Side-chain replacements in a minibinder against a DUF2135 protein

The target is a DUF2135 domain-containing protein from Chitinophagaceae: MKLRKLLATFLLASIVLTTSNCKKAVEDLNDDDDGTLSGNPGNPRFNLQFTNGNNVDLDLHVRTPNNTEIYYGNTSAQNGSLDVDCICGSCGNTGNENIFWTDGTAPSGTYKVWVYYFDDCGSSSATSTYTLRVMQNSNVIATYTGTLSSSNRTSAVYTFVK

The starting design is a helical minibinder of 82 residues: MIKEVIKELIEQGYEEKLISFLRENFPDIGELYDQTTKGLSEEQRQKVLVNLFAKALAYALENGIVKSEEEFIERVLEYVSQ

Computed backbone of the complex, before any changes:
């Protein structure tokens, strides 16, 4: 985020008039989802974004081919790692979770991936909408969405075969 | 119940011992505390700590480390009172 502001400022040498130079060009105006995702890239990479991050704690779970599970209770297995875990506003109101493999390290087989609504961070029935991206390095190969709450805590189980 | 107990212990000055409890007994969760709280205010760090104890309790129950929330709380209280 911060490095992109400096980059946008440097690009001001172009055509656009002074009023757009410092204010609009500093931020990416097109899309909050411009490929700036939290966490390391990977092959595969399972990336979770979710709304209402100040008031919910959503967890990303990955069951690897040998049935070992990566989540908050076991943060690495079969060379995969959980490197981003946003808890109750620790990343601001947009929550993020990320589980990734360095290229060439992921075992072949079936991965099962799901999202769990762990808690409402201190009170009332907050809801959260998630976007789960299955990625191979920079490429999104599947996108899943859903809404979770204390009365609907578990997403569908998504499958990735390597 | 776990969250209220942890909030009370933080108010009583046991925050550092609570962090040590996670690092010693639930090392993956302790590592998440260290990772997640970088750059946060004290208030935000305490909120993270409270919620990580809820995760530690859930883990402990699921894996048979304790039989009840009461047993988990007893272990926490014993640890901080050393």
């Amino acid at each position: 985020m911060k490095l992109r502001k400096l980059l946008a400022t440097f690009l001001l040498a172009s055509i656009v008039l002074t009023t757009s130079n410092c204010k609009k060009a500093v931020e990416d105006l097109n899309d909050d989802d411009d490929g700036t995702l939290s966490g390391n890239p990977g092959n595969p990479r399972f990336n979770l974004q979710f709304t209402n991050g100040n008031n919910v704690d959503l967890d990303l779970h990955v069951r690897t081919p040998n049935n070992t599970e990566i989540y908050y209770g076991n943060t690495s297995a079969q060379n995969g790692s959980l490197d981003v875990d946003c808890i109750c506003g620790s990343c601001g109101n947009t929550g993020n979770e990320n589980i990734f493999w360095t290229d060439g390290t992921a075992p072949s087989g079936t991965y099962k991936v799901w999202v769990y609504y762990f808690d409402d961070c201190g009170s009332s029935s907050a809801t959260s909408t998630y976007t789960l991206r299955v990625m191979q390095n920079s490429n999104v190969i599947a996108t899943y969405t859903g809404t979770l709450s204390s009365s609907n805590r578990t997403s569908a189980v998504y499958t990735f075969v390597k | 119940m776990i969250k209220e107990v942890i909030k009370e212990l933080i108010e009583q000055g046991y925050e550092e011992k609570l962090i040590s409890f996670l690092r010693e007994n639930f090392p993956d969760i302790g590592e998440l505390y260290d990772q997640t709280t970088k750059g946060l205010s004290e208030e935000q760090r305490q909120k993270v700590l409270v919620n990580l104890f809820a995760k530690a309790l859930a883990y402990a129950l699921e894996n048979g480390i304790v039989k009840s929330e009461e047993e988990f709380i007893e272990r926490v209280l014993e640890y901080v009172s050393q």

The site on the target combines strands and loops. The strands carry the acidic D57, D59, D83, D85 and D119 alongside the nonpolar L82, V84 and F118. The loops supply N54, the stretch from Y71 to T75, the stretch from I87 to S90, and C121.

The starting binder meets this surface mainly with helices 3 and 4. On helix 3, I29 and L32 lie against target Y72. On helix 4, N51 and L52 touch target I87, A54 and A58 touch target F118, and K55 pairs with target aspartates.

Every structure and binding outcome here is a computational prediction, not a measured result. Each mutant is made from the parent, meaning the best design so far, and compared with it. Replacements are always in the binder.

1. K3V/I29A/K55W is strongly disfavored by the calculation. In the parent, K3 on helix 1 forms a salt bridge with target D119, I29 touches target Y72, and K55 bridges target D57, D59 and D85 while resting against Y72 and F118. The mutant cannot be placed reliably on the target. Losing positive charges that face an acidic surface is a plausible cause, although no one replacement can be singled out.

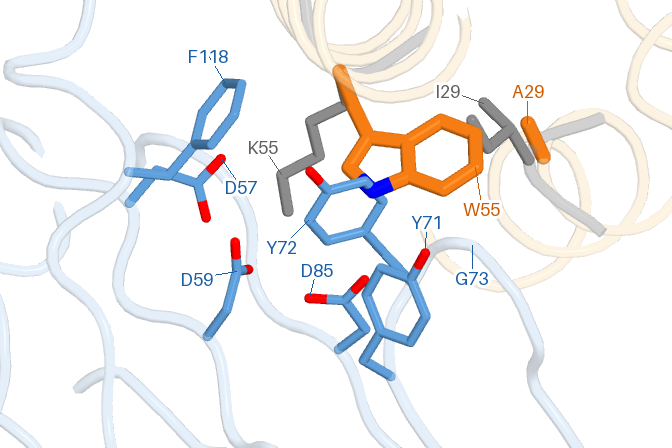
K55W and I29A are laid onto the parent's pose near target D57, D59, Y72, D85 and F118, with old side chains gray, new ones orange and target residues blue. Only one of the repeated predictions is pictured each time, with dashes for its possible hydrogen bonds; the text follows the consensus of the predictions, so the two can differ.

2. I29V/L32N/Y59P is predicted to bind much more weakly. V29 lacks the old contact with target Y72, and N32 only grazes target D85 and I87, where leucine covered Y72, T75, L82 and D85. P59 keeps target G73 but loses Y71, and proline may also distort helix 4. The binder shifts, gaining a hydrogen bond from N51 to target D57 while D28 lets go of target N74 and T75.

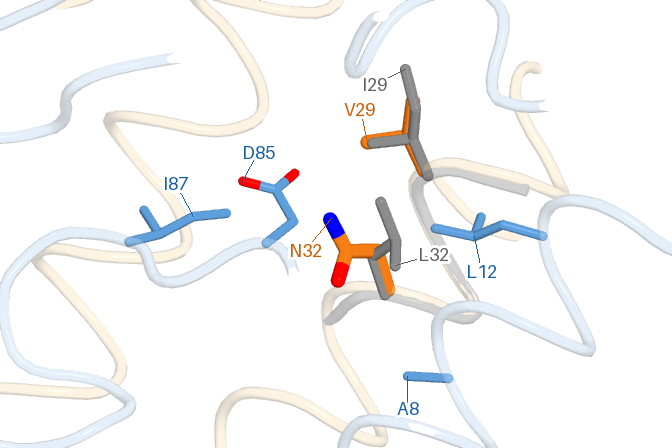
L32N and I29V are shown with target A8, L12, D85 and I87, the parent laid onto the new pose.

3. With I29A/Q44D/L52A, predicted affinity decreases sharply. The short alanines give up the contacts of I29 with target Y72 and of L52 with target I87, and binder K47 comes away from target C88. Position 44, on helix 4, only brushes target G89 before and after. Lost nonpolar packing may be responsible, but the added negative charge could also contribute.

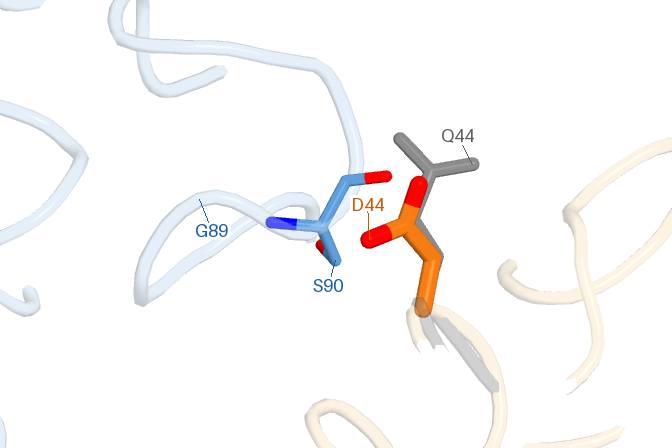
Q44D is shown with target G89 and S90, the parent laid onto the new pose.

4. L40Y makes predicted binding much weaker. This binder loop position rests on target S90 as either leucine or tyrosine, so the contacts do not explain the loss. The starting design remains the parent.

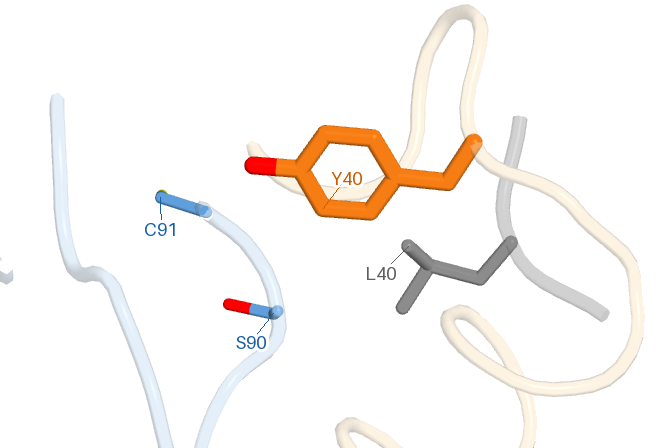
L40Y is shown with target S90 and C91.

5. N51V is favored by the calculation and becomes the parent. On helix 4, asparagine lay against target I87 and C88, whereas valine meets I87, F118 and D119. The binder shifts, and D28 loses its hydrogen bond to target T75. A compact nonpolar side chain suits isoleucine and phenylalanine neighbors, and the gain may come from the new reach toward the target strand bearing F118 and D119.

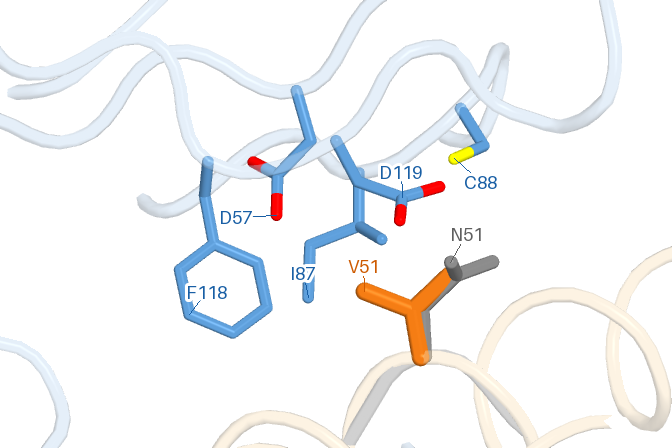
N51V is shown with target I87, C88, F118 and D119, the previous parent laid onto the new pose.

6. T36N leaves predicted affinity about the same. Asparagine keeps the hydrogen bond from helix 3 to the backbone of target D85, adds packing against I87 and S90, and hydrogen bonds to S90. In the shifted pose, binder D28 also regains its bond to target T75. Polar groups must shed water to bond with each other, which may explain the lack of a net gain. The parent keeps T36.

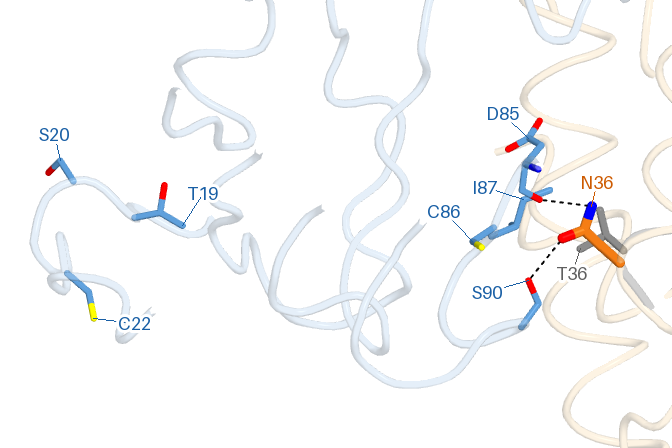
T36N appears with target residues including D85, C86, I87 and S90.

7. The predicted effect of E4Q/I6F/I29L is strongly negative. E4 and I6, on helix 1, have no stable contact with the target in the parent, while I29 lies on target Y72. No dependable pose emerges for the mutant. Leucine may fit the tyrosine poorly, or the helix 1 replacements may disturb the binder's own fold, and this mutant cannot distinguish the two.

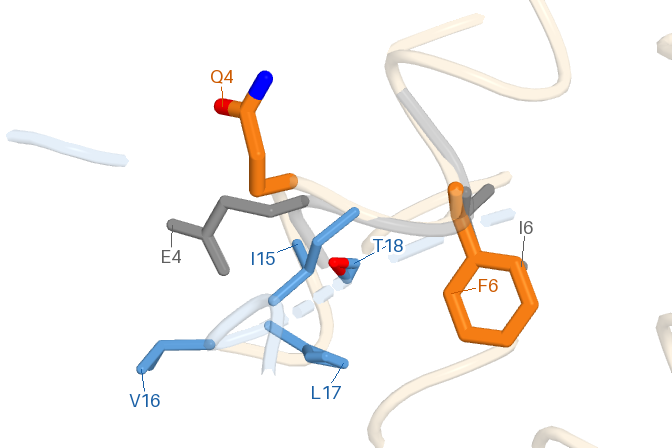
E4Q and I6F are laid onto the parent's pose near target I15, V16, L17 and T18.

8. For K3Q/Q44S/L77Y, predicted binding is far weaker. Neutral glutamine cannot reproduce the salt bridge from K3 to target D119. In the parent, Q44 only skims target G89, and L77 on helix 5 has no lasting target contact. The mutant's placement is uncertain, so the lost charge and altered packing within the binder both remain possible causes.

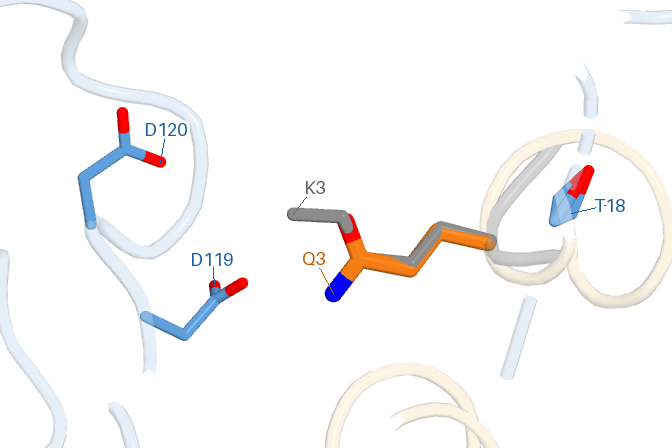
K3Q is laid onto the parent's pose near target T18, D119 and D120.

9. R75K is essentially neutral in the calculation and is not kept. Neither side chain engages the target from this helix 5 position, and the positive charge is preserved. The pose moves and restores the hydrogen bond from binder D28 to target T75, again without evident benefit.

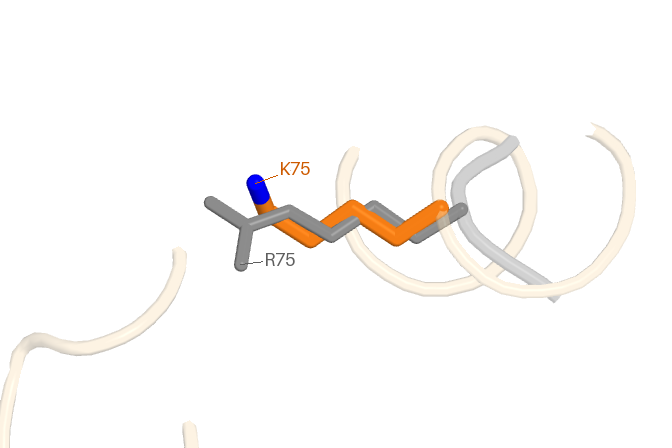
R75K is shown with no target residue close enough to draw.

10. M1F/A54M/K55N is heavily disfavored by the calculation. In the parent, M1 makes no consistent target contact, A54 sits against target F118, and K55 pairs with target D57, D59 and D85. The mutant has no trustworthy pose. Asparagine removes the charge and reach of K55, and methionine may crowd the space that A54 fills, but their effects are not separated here.

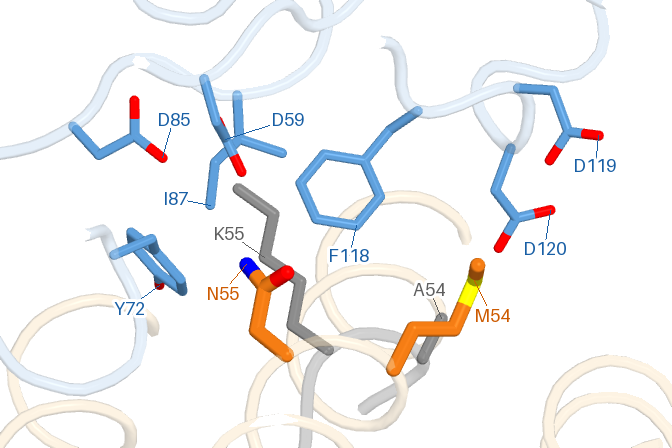
K55N and A54M appear with target residues including D59, Y72, D85 and F118.

11. K3R is predicted to bind about as tightly as the parent. Arginine maintains the salt bridge with target D119 despite a shift in pose, suggesting that either positive side chain serves here. The parent retains lysine.

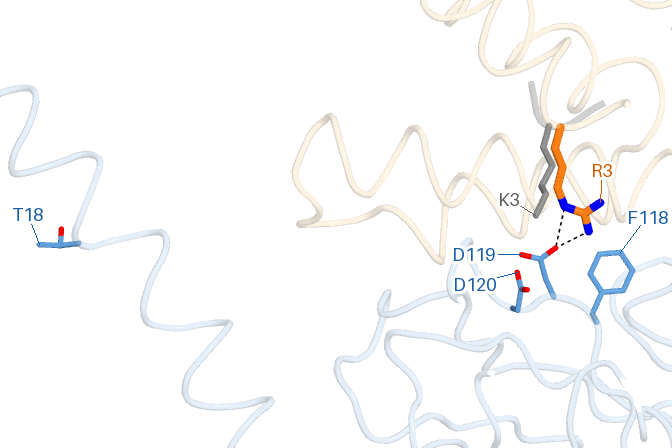
K3R is shown with target T18, F118, D119 and D120.

12. With V51Q, predicted affinity is little changed, and valine stays. Glutamine gives up target F118 but hydrogen bonds to D57 and D119 and lies against D57, I87 and C88. As the binder moves, V48 loses contact with target I87 and E62 loses a hydrogen bond to target Y71, so gains and losses may cancel. Position 51 evidently need not be nonpolar. Both valine and glutamine reach target D119, which the original asparagine did not.

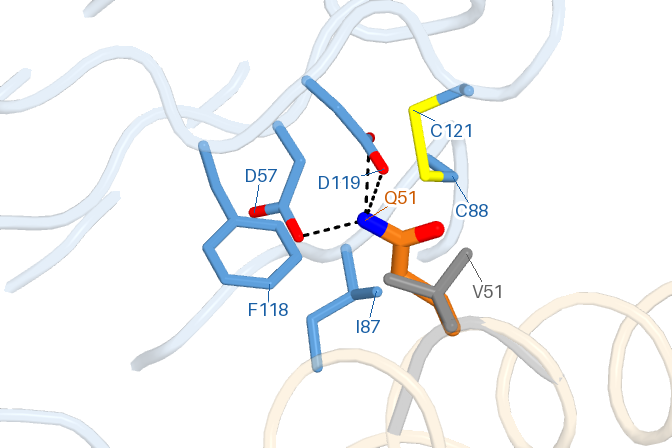
V51Q is shown with target D57, I87, C88, F118 and D119, the parent laid onto the new pose.

13. Q12H has no appreciable predicted effect and is not carried forward. The pose shifts, but neither glutamine nor histidine holds a contact with the target from this position on helix 1.

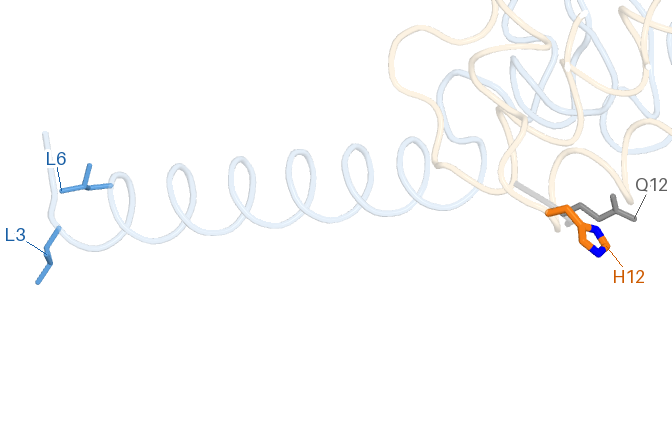
Q12H is shown with target L3 and L6.

14. L32Y/V51I/N63D is predicted to bind far more weakly. Y32 hydrogen bonds to the backbone and side chain of target D85 and touches I87, but abandons the leucine's contacts with Y72, T75 and L82. I51 keeps target I87 and F118 while trading D119 for C88, and D63 loses a glancing contact with target Y71. Binder V48 also leaves target I87 as the pose changes. The new hydrogen bonds may be poor compensation for lost packing, though any of the replacements could contribute.

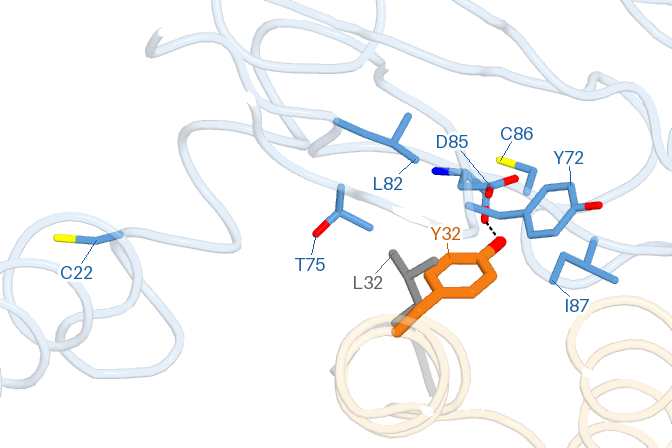
L32Y appears with target residues including Y72, T75, L82, D85 and I87.

15. After E69Q, predicted binding is much the same, and the parent stands. The pose moves, but position 69 on helix 5 has no persistent target contact with or without its charge. Removing a negative charge outside the interface seems to offer little, even against an acidic site.

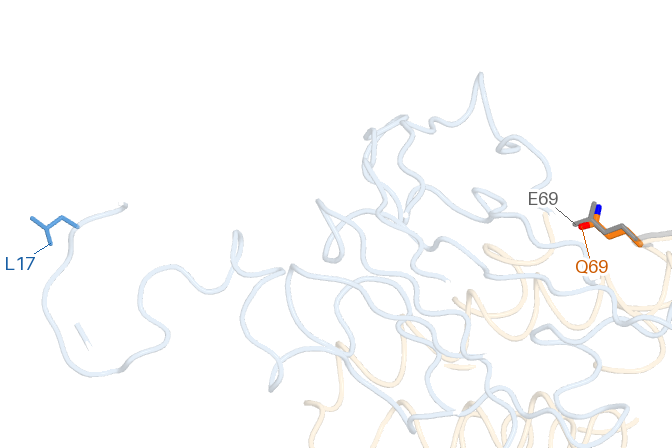
E69Q is shown with target L17.

16. L32F decreases predicted affinity. Phenylalanine retains target T75, L82 and D85 and adds D83 and V84, but loses Y72. The binder shifts, bringing T36 against target I87. Asparagine, tyrosine and phenylalanine at position 32 all lose target Y72, and this single replacement is the cleanest evidence that the fit of leucine may matter more than added bulk.

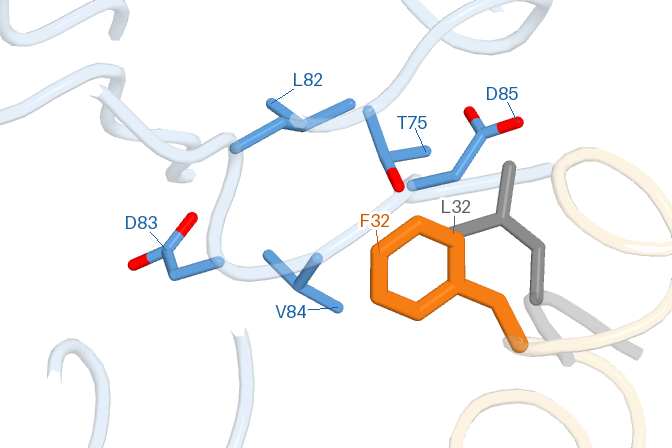
L32F is shown with target T75, L82, D83, V84 and D85, the parent laid onto the new pose.

17. T36N/L52K/A58V is predicted to bind more tightly and becomes the parent. N36 keeps the backbone hydrogen bond to target D85, adds one to its side chain and touches I87. K52 still lies along target I87, as leucine did, and now forms a salt bridge with D85. V58, like alanine, rests on target F118. In the shifted pose, K55 gives up target D85 and E62 loses its bond to target Y71. Lysine's hydrocarbon stem and charged tip plausibly suit position 52, and T36N alone was neutral, but the gain can only be assigned to the combination.

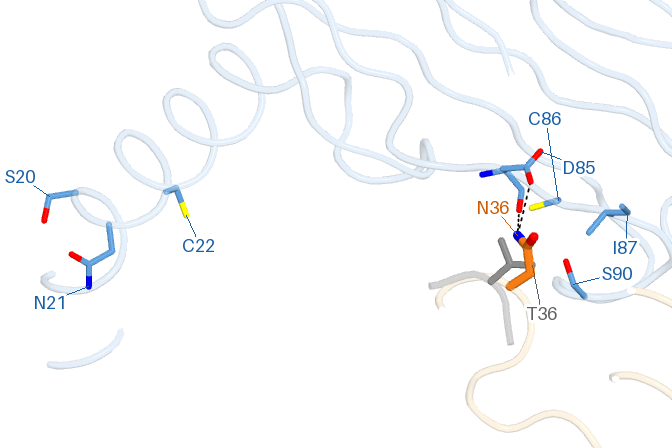
T36N is shown among target residues including D85, C86, I87 and S90.

18. V48L is neither favored nor disfavored by the calculation, so valine is retained. Both side chains reach from helix 4 to target I87, suggesting room for a slightly larger aliphatic group. Binder K47 gains a hydrogen bond to the backbone of target C121 without a clear advantage.

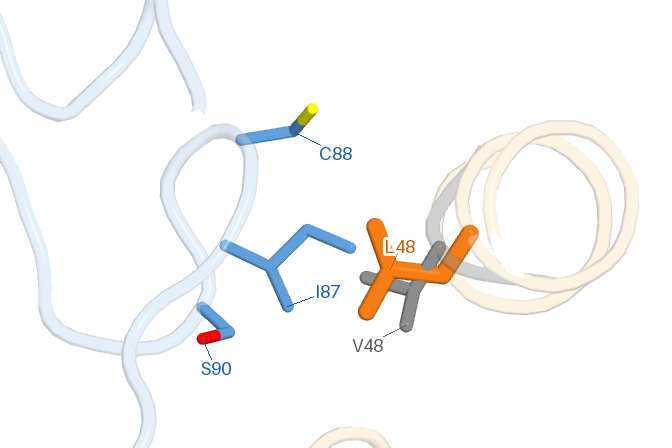
V48L is shown with target I87, C88 and S90.

The best design overall is mutant 17, which carries T36N/N51V/L52K/A58V relative to the start. It is predicted to bind more tightly than the starting design, and its interface is modelled with confidence.

Its sequence is: MIKEVIKELIEQGYEEKLISFLRENFPDIGELYDQNTKGLSEEQRQKVLVVKFAKALVYALENGIVKSEEEFIERVLEYVSQ

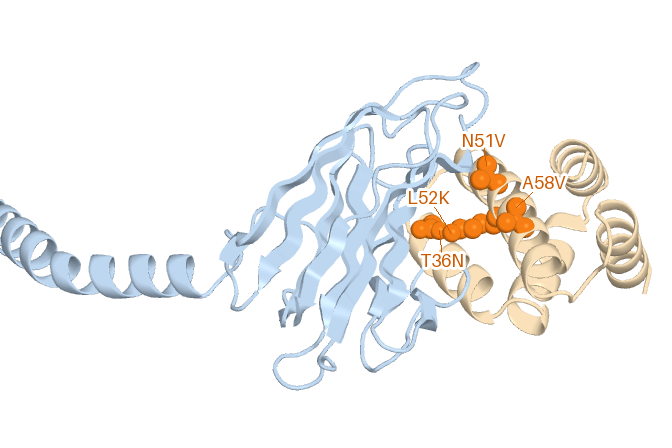
The whole final complex is shown with the target pale blue, the binder pale orange and the side chains that differ from the start as orange spheres.

Against this target, the predictions favor positive side chains facing the aspartates: K55 for target D57 and D59, K52 for target D85, and lysine or arginine at position 3 for target D119. Around these charges they favor modestly sized aliphatic groups, with I29 and L32 on target Y72, valine or leucine at position 48 on target I87, and A54 and V58 on target F118. Position 51 does well with valine or glutamine, both of which reach target I87 and D119. Position 36 accepts threonine or asparagine, each able to hydrogen bond to the backbone of target D85. The benefit of N36, K52 and V58 is supported only as a set.

The predictions argue against phenylalanine at position 32 and tyrosine at position 40, each disfavored on its own. They also disfavor every mutant that removes the charge at position 3 or 55, replaces I29 or puts a polar residue at position 32, although those changes always come with others. The single replacements at positions 12, 69 and 75, outside the interface, bring nothing, and extra hydrogen bonds alone do not reliably strengthen predicted binding. The favored binder pairs with the target's aspartates while keeping its Y72, I87 and F118 covered.